# Side-chain swaps in a nanobody against a molybdopterin synthase sulfur carrier

The site on the molybdopterin synthase sulfur carrier subunit from Burkholderiales posed a mixed chemical problem. Aromatic and aliphatic side chains lay among charged residues and exposed backbone, so a binder had to cover nonpolar surface without leaving polar groups short of partners.

Target sequence: MQVNLRFFASLREALGAQRQLELPEGATVAQARQTLIDLGDPYASVLAADRAVRAALNQQVCEGGAILSHGDELAFFPPVTGG

Starting nanobody (VHH): EVQLVESGGGVVQPGGSLRLSCAASGFTFSSYMMSWVRQAPGKGPEWVSSILDDPDFTLYADSVKGRFTISRDNSKNTLYLQMNSLRPEDTALYYCAKESDEIGSPGYYSSQGTLVTVSS

Residues were numbered sequentially along each chain, without an antibody numbering scheme. All structures and binding effects came from computation rather than measurement, and may be mistaken. Each candidate was compared with the reference, the best design up to that point.

## E99W

Binder E99, in CDR3, hydrogen-bonded to the side chain and backbone of target S10 and touched A9 and P78. Tryptophan here was expected to reduce affinity and was not kept. The candidate could not be placed reliably on the target, so lost hydrogen bonds and added bulk remained only possible explanations.

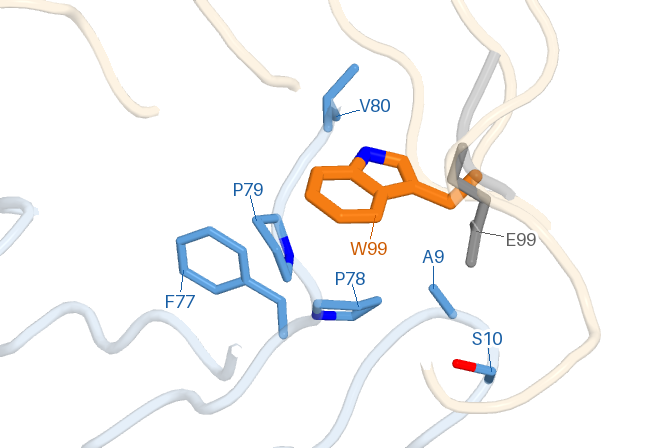
E99W near target A9, S10, P78 and V80, with the old side chain gray, the new one orange and target residues blue. Here and below, any dashes link polar atoms that lie close in one sampled model; a bond that most other predictions lack is treated as absent in the text.

## I103W

Further along CDR3, I103 lay against target S10, L11 and V46, while its backbone hydrogen-bonded to R51. The swap to tryptophan left expected affinity about the same, and the reference stood. W103 contacted target L11, V46 and R51 and bonded to the V46 backbone. Losses elsewhere may have offset this: binder M33 left target V80, and binder D53 lost its hydrogen bond to A9.

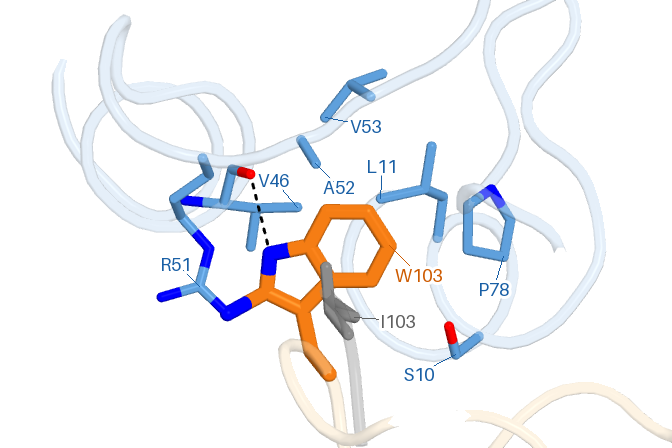
I103W beside target S10, L11, V46 and R51.

## F57M

In CDR2, F57 covered target F8, Q59, E73 and A75. Replacing it with methionine was expected to reduce affinity, so phenylalanine stayed. No dependable binding geometry emerged, although a flexible chain might cover these mostly strand residues less well than a flat ring.

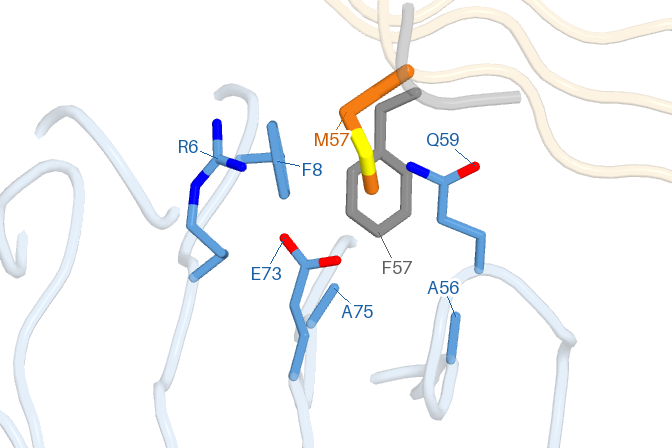
F57M with target F8, Q59, E73 and A75.

## L52F

L52, also in CDR2, rested against target F8. Phenylalanine was expected to make little difference to affinity and was not adopted. Its ring reached target F77 as well as F8, but the added contact brought no evident benefit.

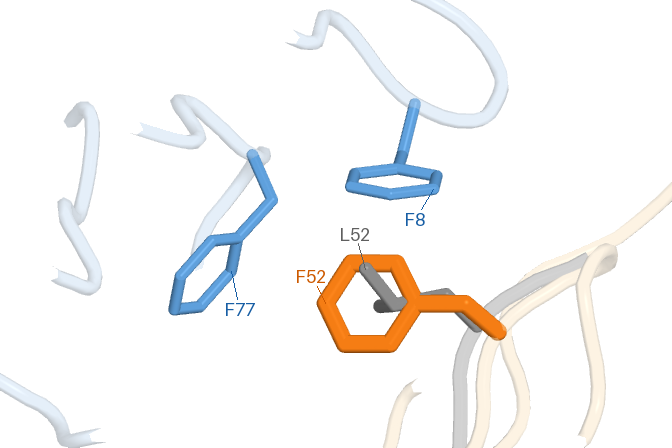
L52F next to target F8 and F77.

## L52M

Methionine next replaced the same leucine beside target F8. This swap was expected to enhance affinity, and the candidate became the reference. M52 touched target F8 and F77, while binder F57 lost contact with E73. Since phenylalanine had reached the same rings, methionine's advantage may have come from a flexible chain that fitted them more comfortably.

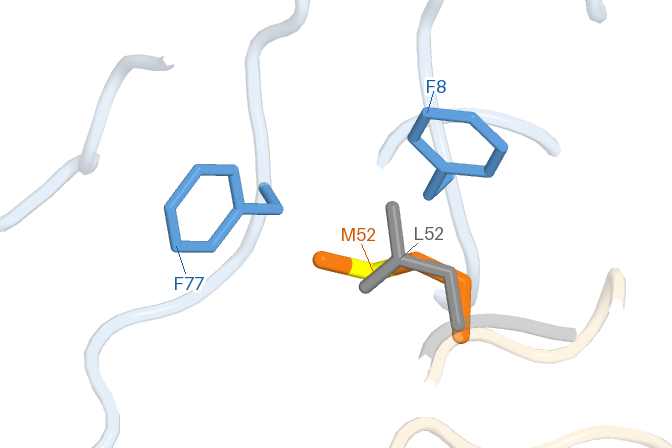
L52M next to target F8 and F77.

## M52Y

Binder M52, which bridged target F8 and F77, was changed to tyrosine. A large reduction in affinity was expected, and methionine was retained. The complex could not be modelled with confidence. As phenylalanine had been tolerated, the extra hydroxyl may have been hard to accommodate in this nonpolar spot.

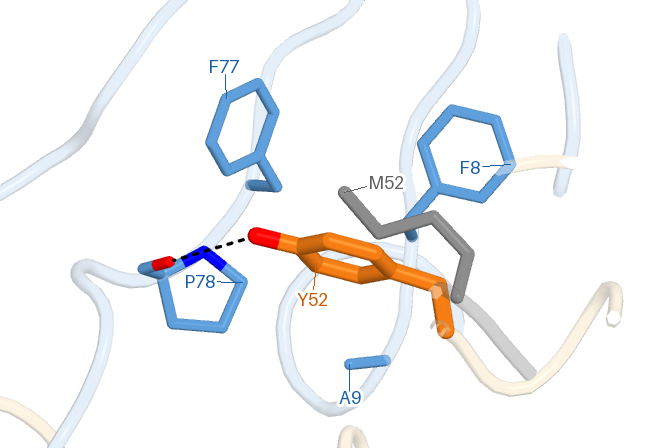
M52Y among target F8, A9, F77 and P78.

## F57Y

Binder F57 now contacted target F8, Q59 and A75. Adding a hydroxyl to make tyrosine was expected to enhance affinity, and Y57 joined M52 in the reference. The new ring had the same partners and no identified hydrogen bond, so the contacts did not explain the gain.

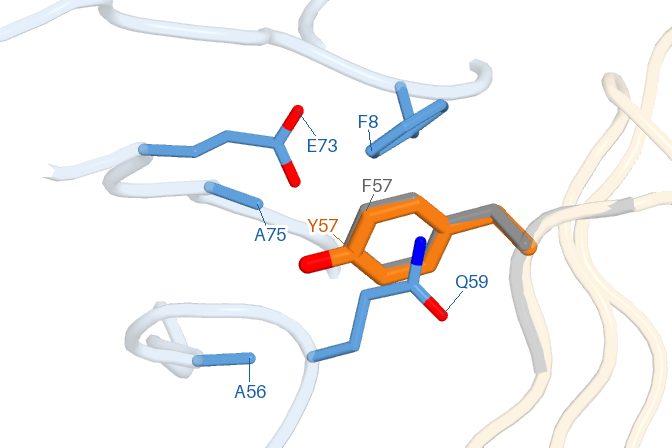
F57Y with target F8, Q59, E73 and A75.

## Y32K

Y32, in CDR1, only grazed target A9. Lysine in its place was expected to enhance affinity and was carried forward. K32 was just as peripheral, leaving the improvement without a direct structural explanation. Longer-range electrostatics or an effect on loop shape was possible.

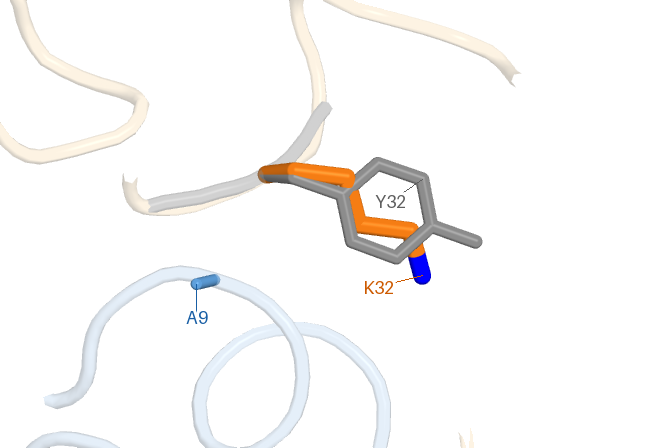
Y32K near target A9.

## L59M

Just beyond CDR2, binder L59 sat among target A56, Q59, V61 and F77. The methionine swap was expected to reduce affinity sharply and was dropped. M59 kept V61 and F77 but lost A56 and Q59, suggesting that branched leucine filled this patch better than a linear chain of similar size.

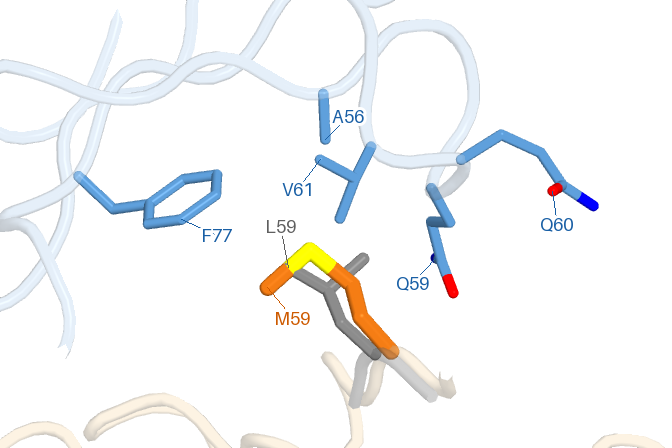
L59M among target A56, Q59, V61 and F77.

## S105G

S105, in CDR3, made only marginal contact with target P79. With glycine, expected affinity was essentially unchanged, and the reference kept serine. G105 remained at the fringe near P79, while binder I103 gained contact with target V46. The serine side chain probably contributed little.

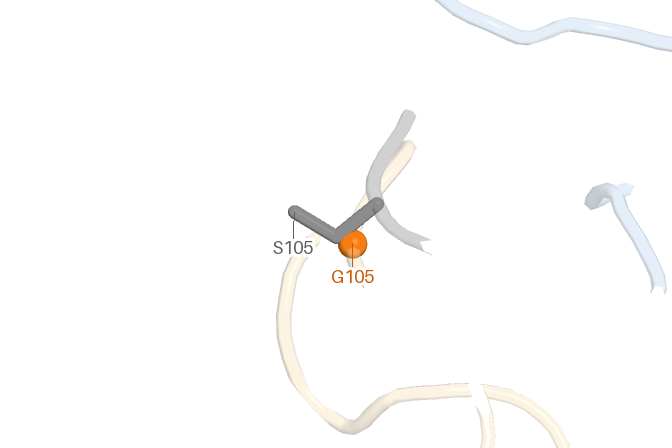
S105G, with no target residue close enough to be drawn.

## D53S

In CDR2, D53 formed a salt bridge with target R12, touched A9 and hydrogen-bonded to the A9 backbone. Serine was expected to reduce affinity and was set aside. S53 made only a hydrogen bond to R12, probably a poor substitute for the charge pair. Among other shifts, binder E99 lost its bond to the target S10 side chain.

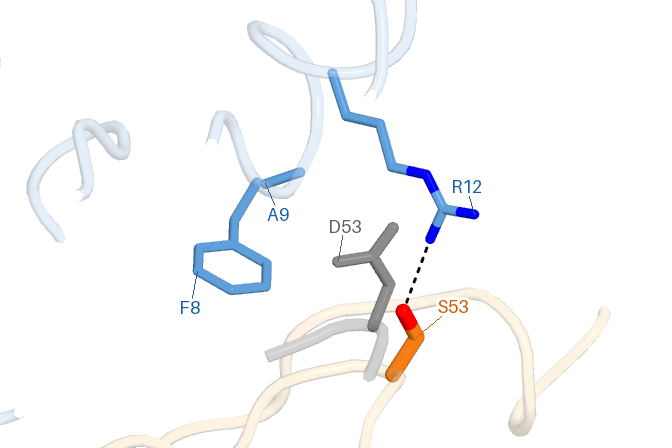
D53S beside target F8, A9 and R12.

## Y57M

Binder Y57, lying over target F8, Q59 and A75, was exchanged for methionine. Expected affinity was reduced, so tyrosine remained. M57 no longer reached A75, and binder E99 lost its bond to the target S10 backbone. Like F57M, this suggested a preference for a ring.

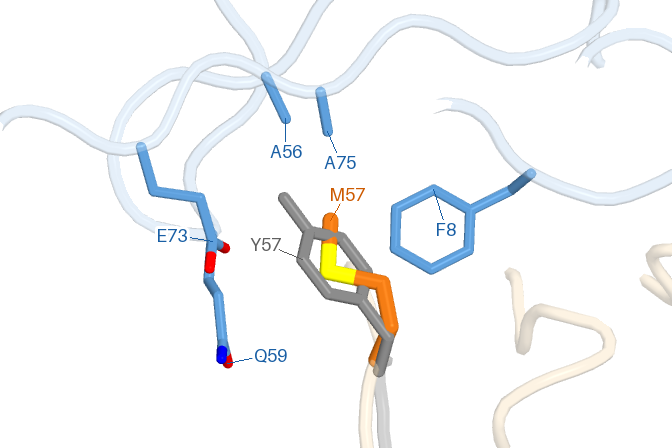
Y57M with target F8, Q59 and A75.

## D53L

Leucine replaced binder D53, the partner of target R12 and A9. The swap was expected to reduce affinity greatly and was discarded. L53 merely brushed R12, with neither the salt bridge nor the A9 hydrogen bond, and neighbouring contacts shifted. Unlike serine, leucine offered the arginine no polar partner, which may explain its larger penalty.

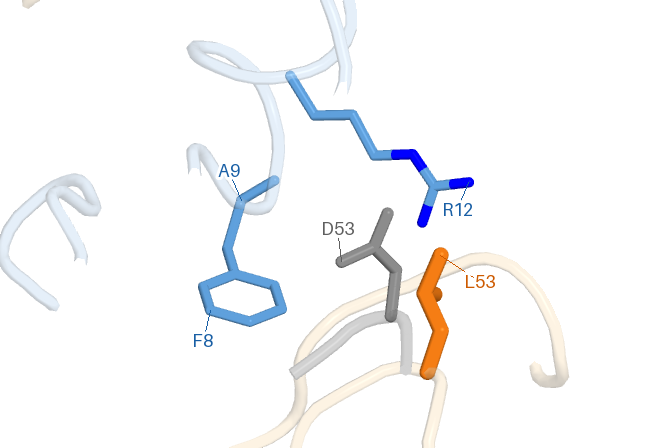
D53L beside target F8, A9 and R12.

## Y57W

Binder Y57, against target F8, Q59 and A75, was enlarged to tryptophan. A reduction in affinity was expected, leaving the reference unchanged. W57 kept those partners and added E73, and binder L59 gained target Q60. The broader contact did not account for the loss, though the larger ring may have fitted less comfortably.

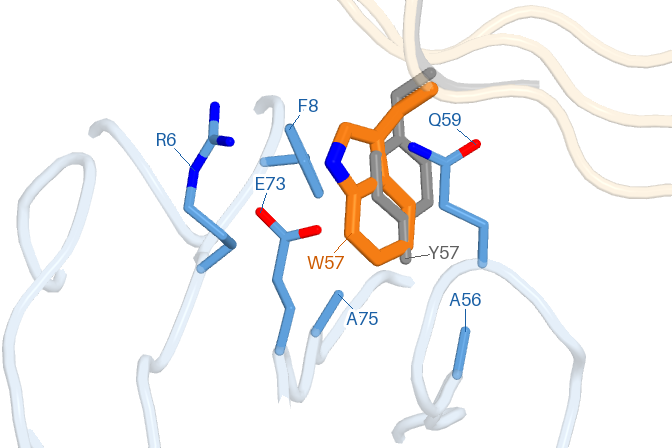
Y57W with target R6, F8, Q59, E73 and A75.

## E99L

In the reference, binder E99 hydrogen-bonded to target S10 and touched P78. Leucine was expected to reduce affinity substantially, and glutamate was kept. L99 made nonpolar contacts with target A9, P78 and V80 but could not bond to S10, and binder D53 lost its hold on A9. The added packing apparently could not replace these polar interactions.

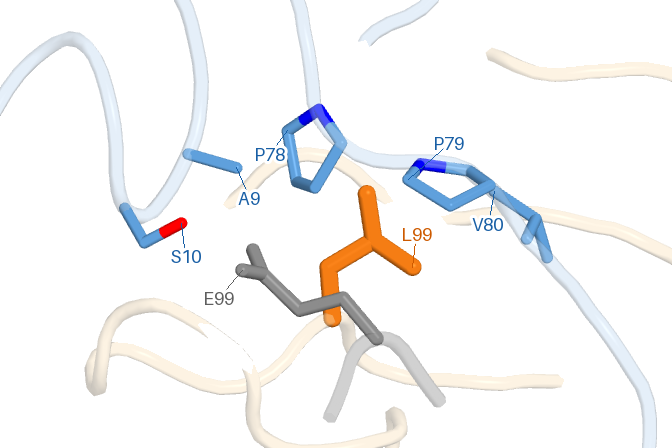
E99L near target A9, S10, P78 and V80.

## Y57F

This swap removed the hydroxyl from binder Y57, which touched target F8, Q59 and A75. The reversion was expected to reduce affinity, so tyrosine stayed. F57 had the same partners, and the preference for tyrosine, though consistent with F57Y, again went unexplained by the contacts.

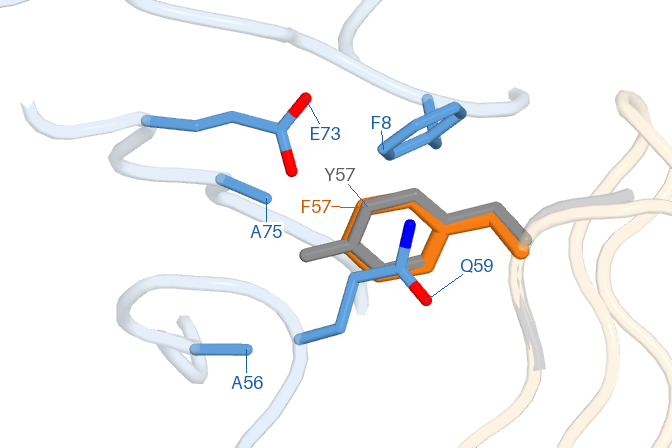
Y57F with target F8, Q59 and A75.

## S50T

Binder S50, at the edge of CDR2, was only just within reach of target V80. Threonine was expected to reduce affinity and was not retained. T50 stayed marginal, while binder S35 lost its contact with V80. The added methyl group may have disturbed the local packing.

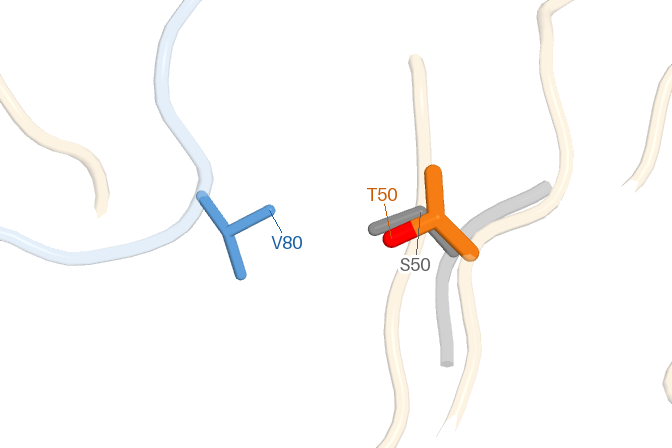
S50T near target V80.

## Y57S

Serine replaced the ring of binder Y57 over target F8, Q59 and A75. Expected affinity was greatly reduced, and the reference held. S57 touched only F8, and binder E99 lost its bond to the target S10 backbone. Serine was probably too small to cover this surface.

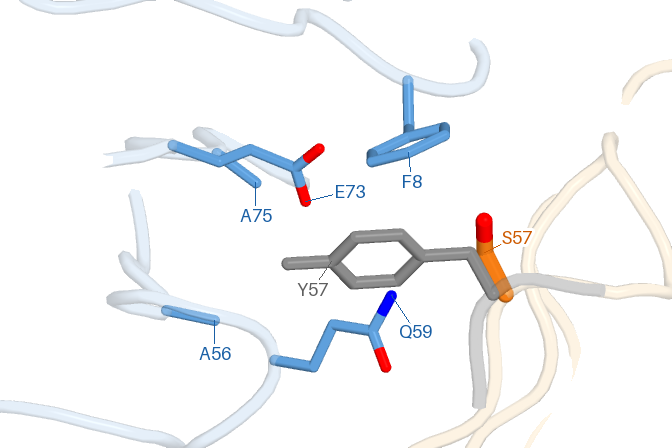
Y57S with target F8, Q59 and A75.

## Y32K, L52M and F57Y together

The best design carried Y32K, L52M and F57Y. Together these swaps were expected to enhance affinity greatly over the starting nanobody, and the interface was modelled with moderate confidence.

Final sequence: EVQLVESGGGVVQPGGSLRLSCAASGFTFSSKMMSWVRQAPGKGPEWVSSIMDDPDYTLYADSVKGRFTISRDNSKNTLYLQMNSLRPEDTALYYCAKESDEIGSPGYYSSQGTLVTVSS

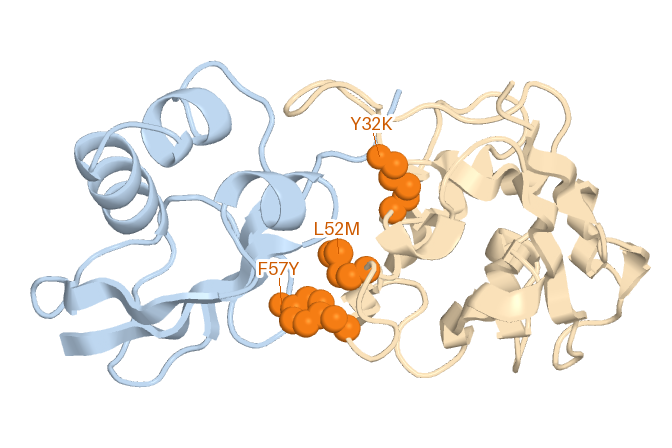
The final complex, with the target pale blue, the binder pale orange and the side chains changed by Y32K, L52M and F57Y as orange spheres.

On the target's nonpolar face, the predictions favored closely fitted binder side chains: flexible methionine at 52 against F8 and F77, tyrosine at 57 across F8, Q59 and A75, and branched leucine at 59 among A56, Q59, V61 and F77. Beside that face they favored acidic residues, with binder D53 paired to target R12 and binder E99 bonded to S10. Lysine was preferred to tyrosine at binder position 32, for unclear reasons. Binder D54 also paired with target R6, and binder M33 and W47 added nonpolar contact, but these positions were not varied.

The predictions argued against replacing the carboxylates at 53 and 99, particularly with leucine. They also disfavored tyrosine at 52, methionine at 59, threonine at 50, and removing or enlarging the ring at 57. Larger aromatics that reached additional target residues brought no expected gain in affinity, suggesting that this site rewarded matched shape and polarity more than added bulk.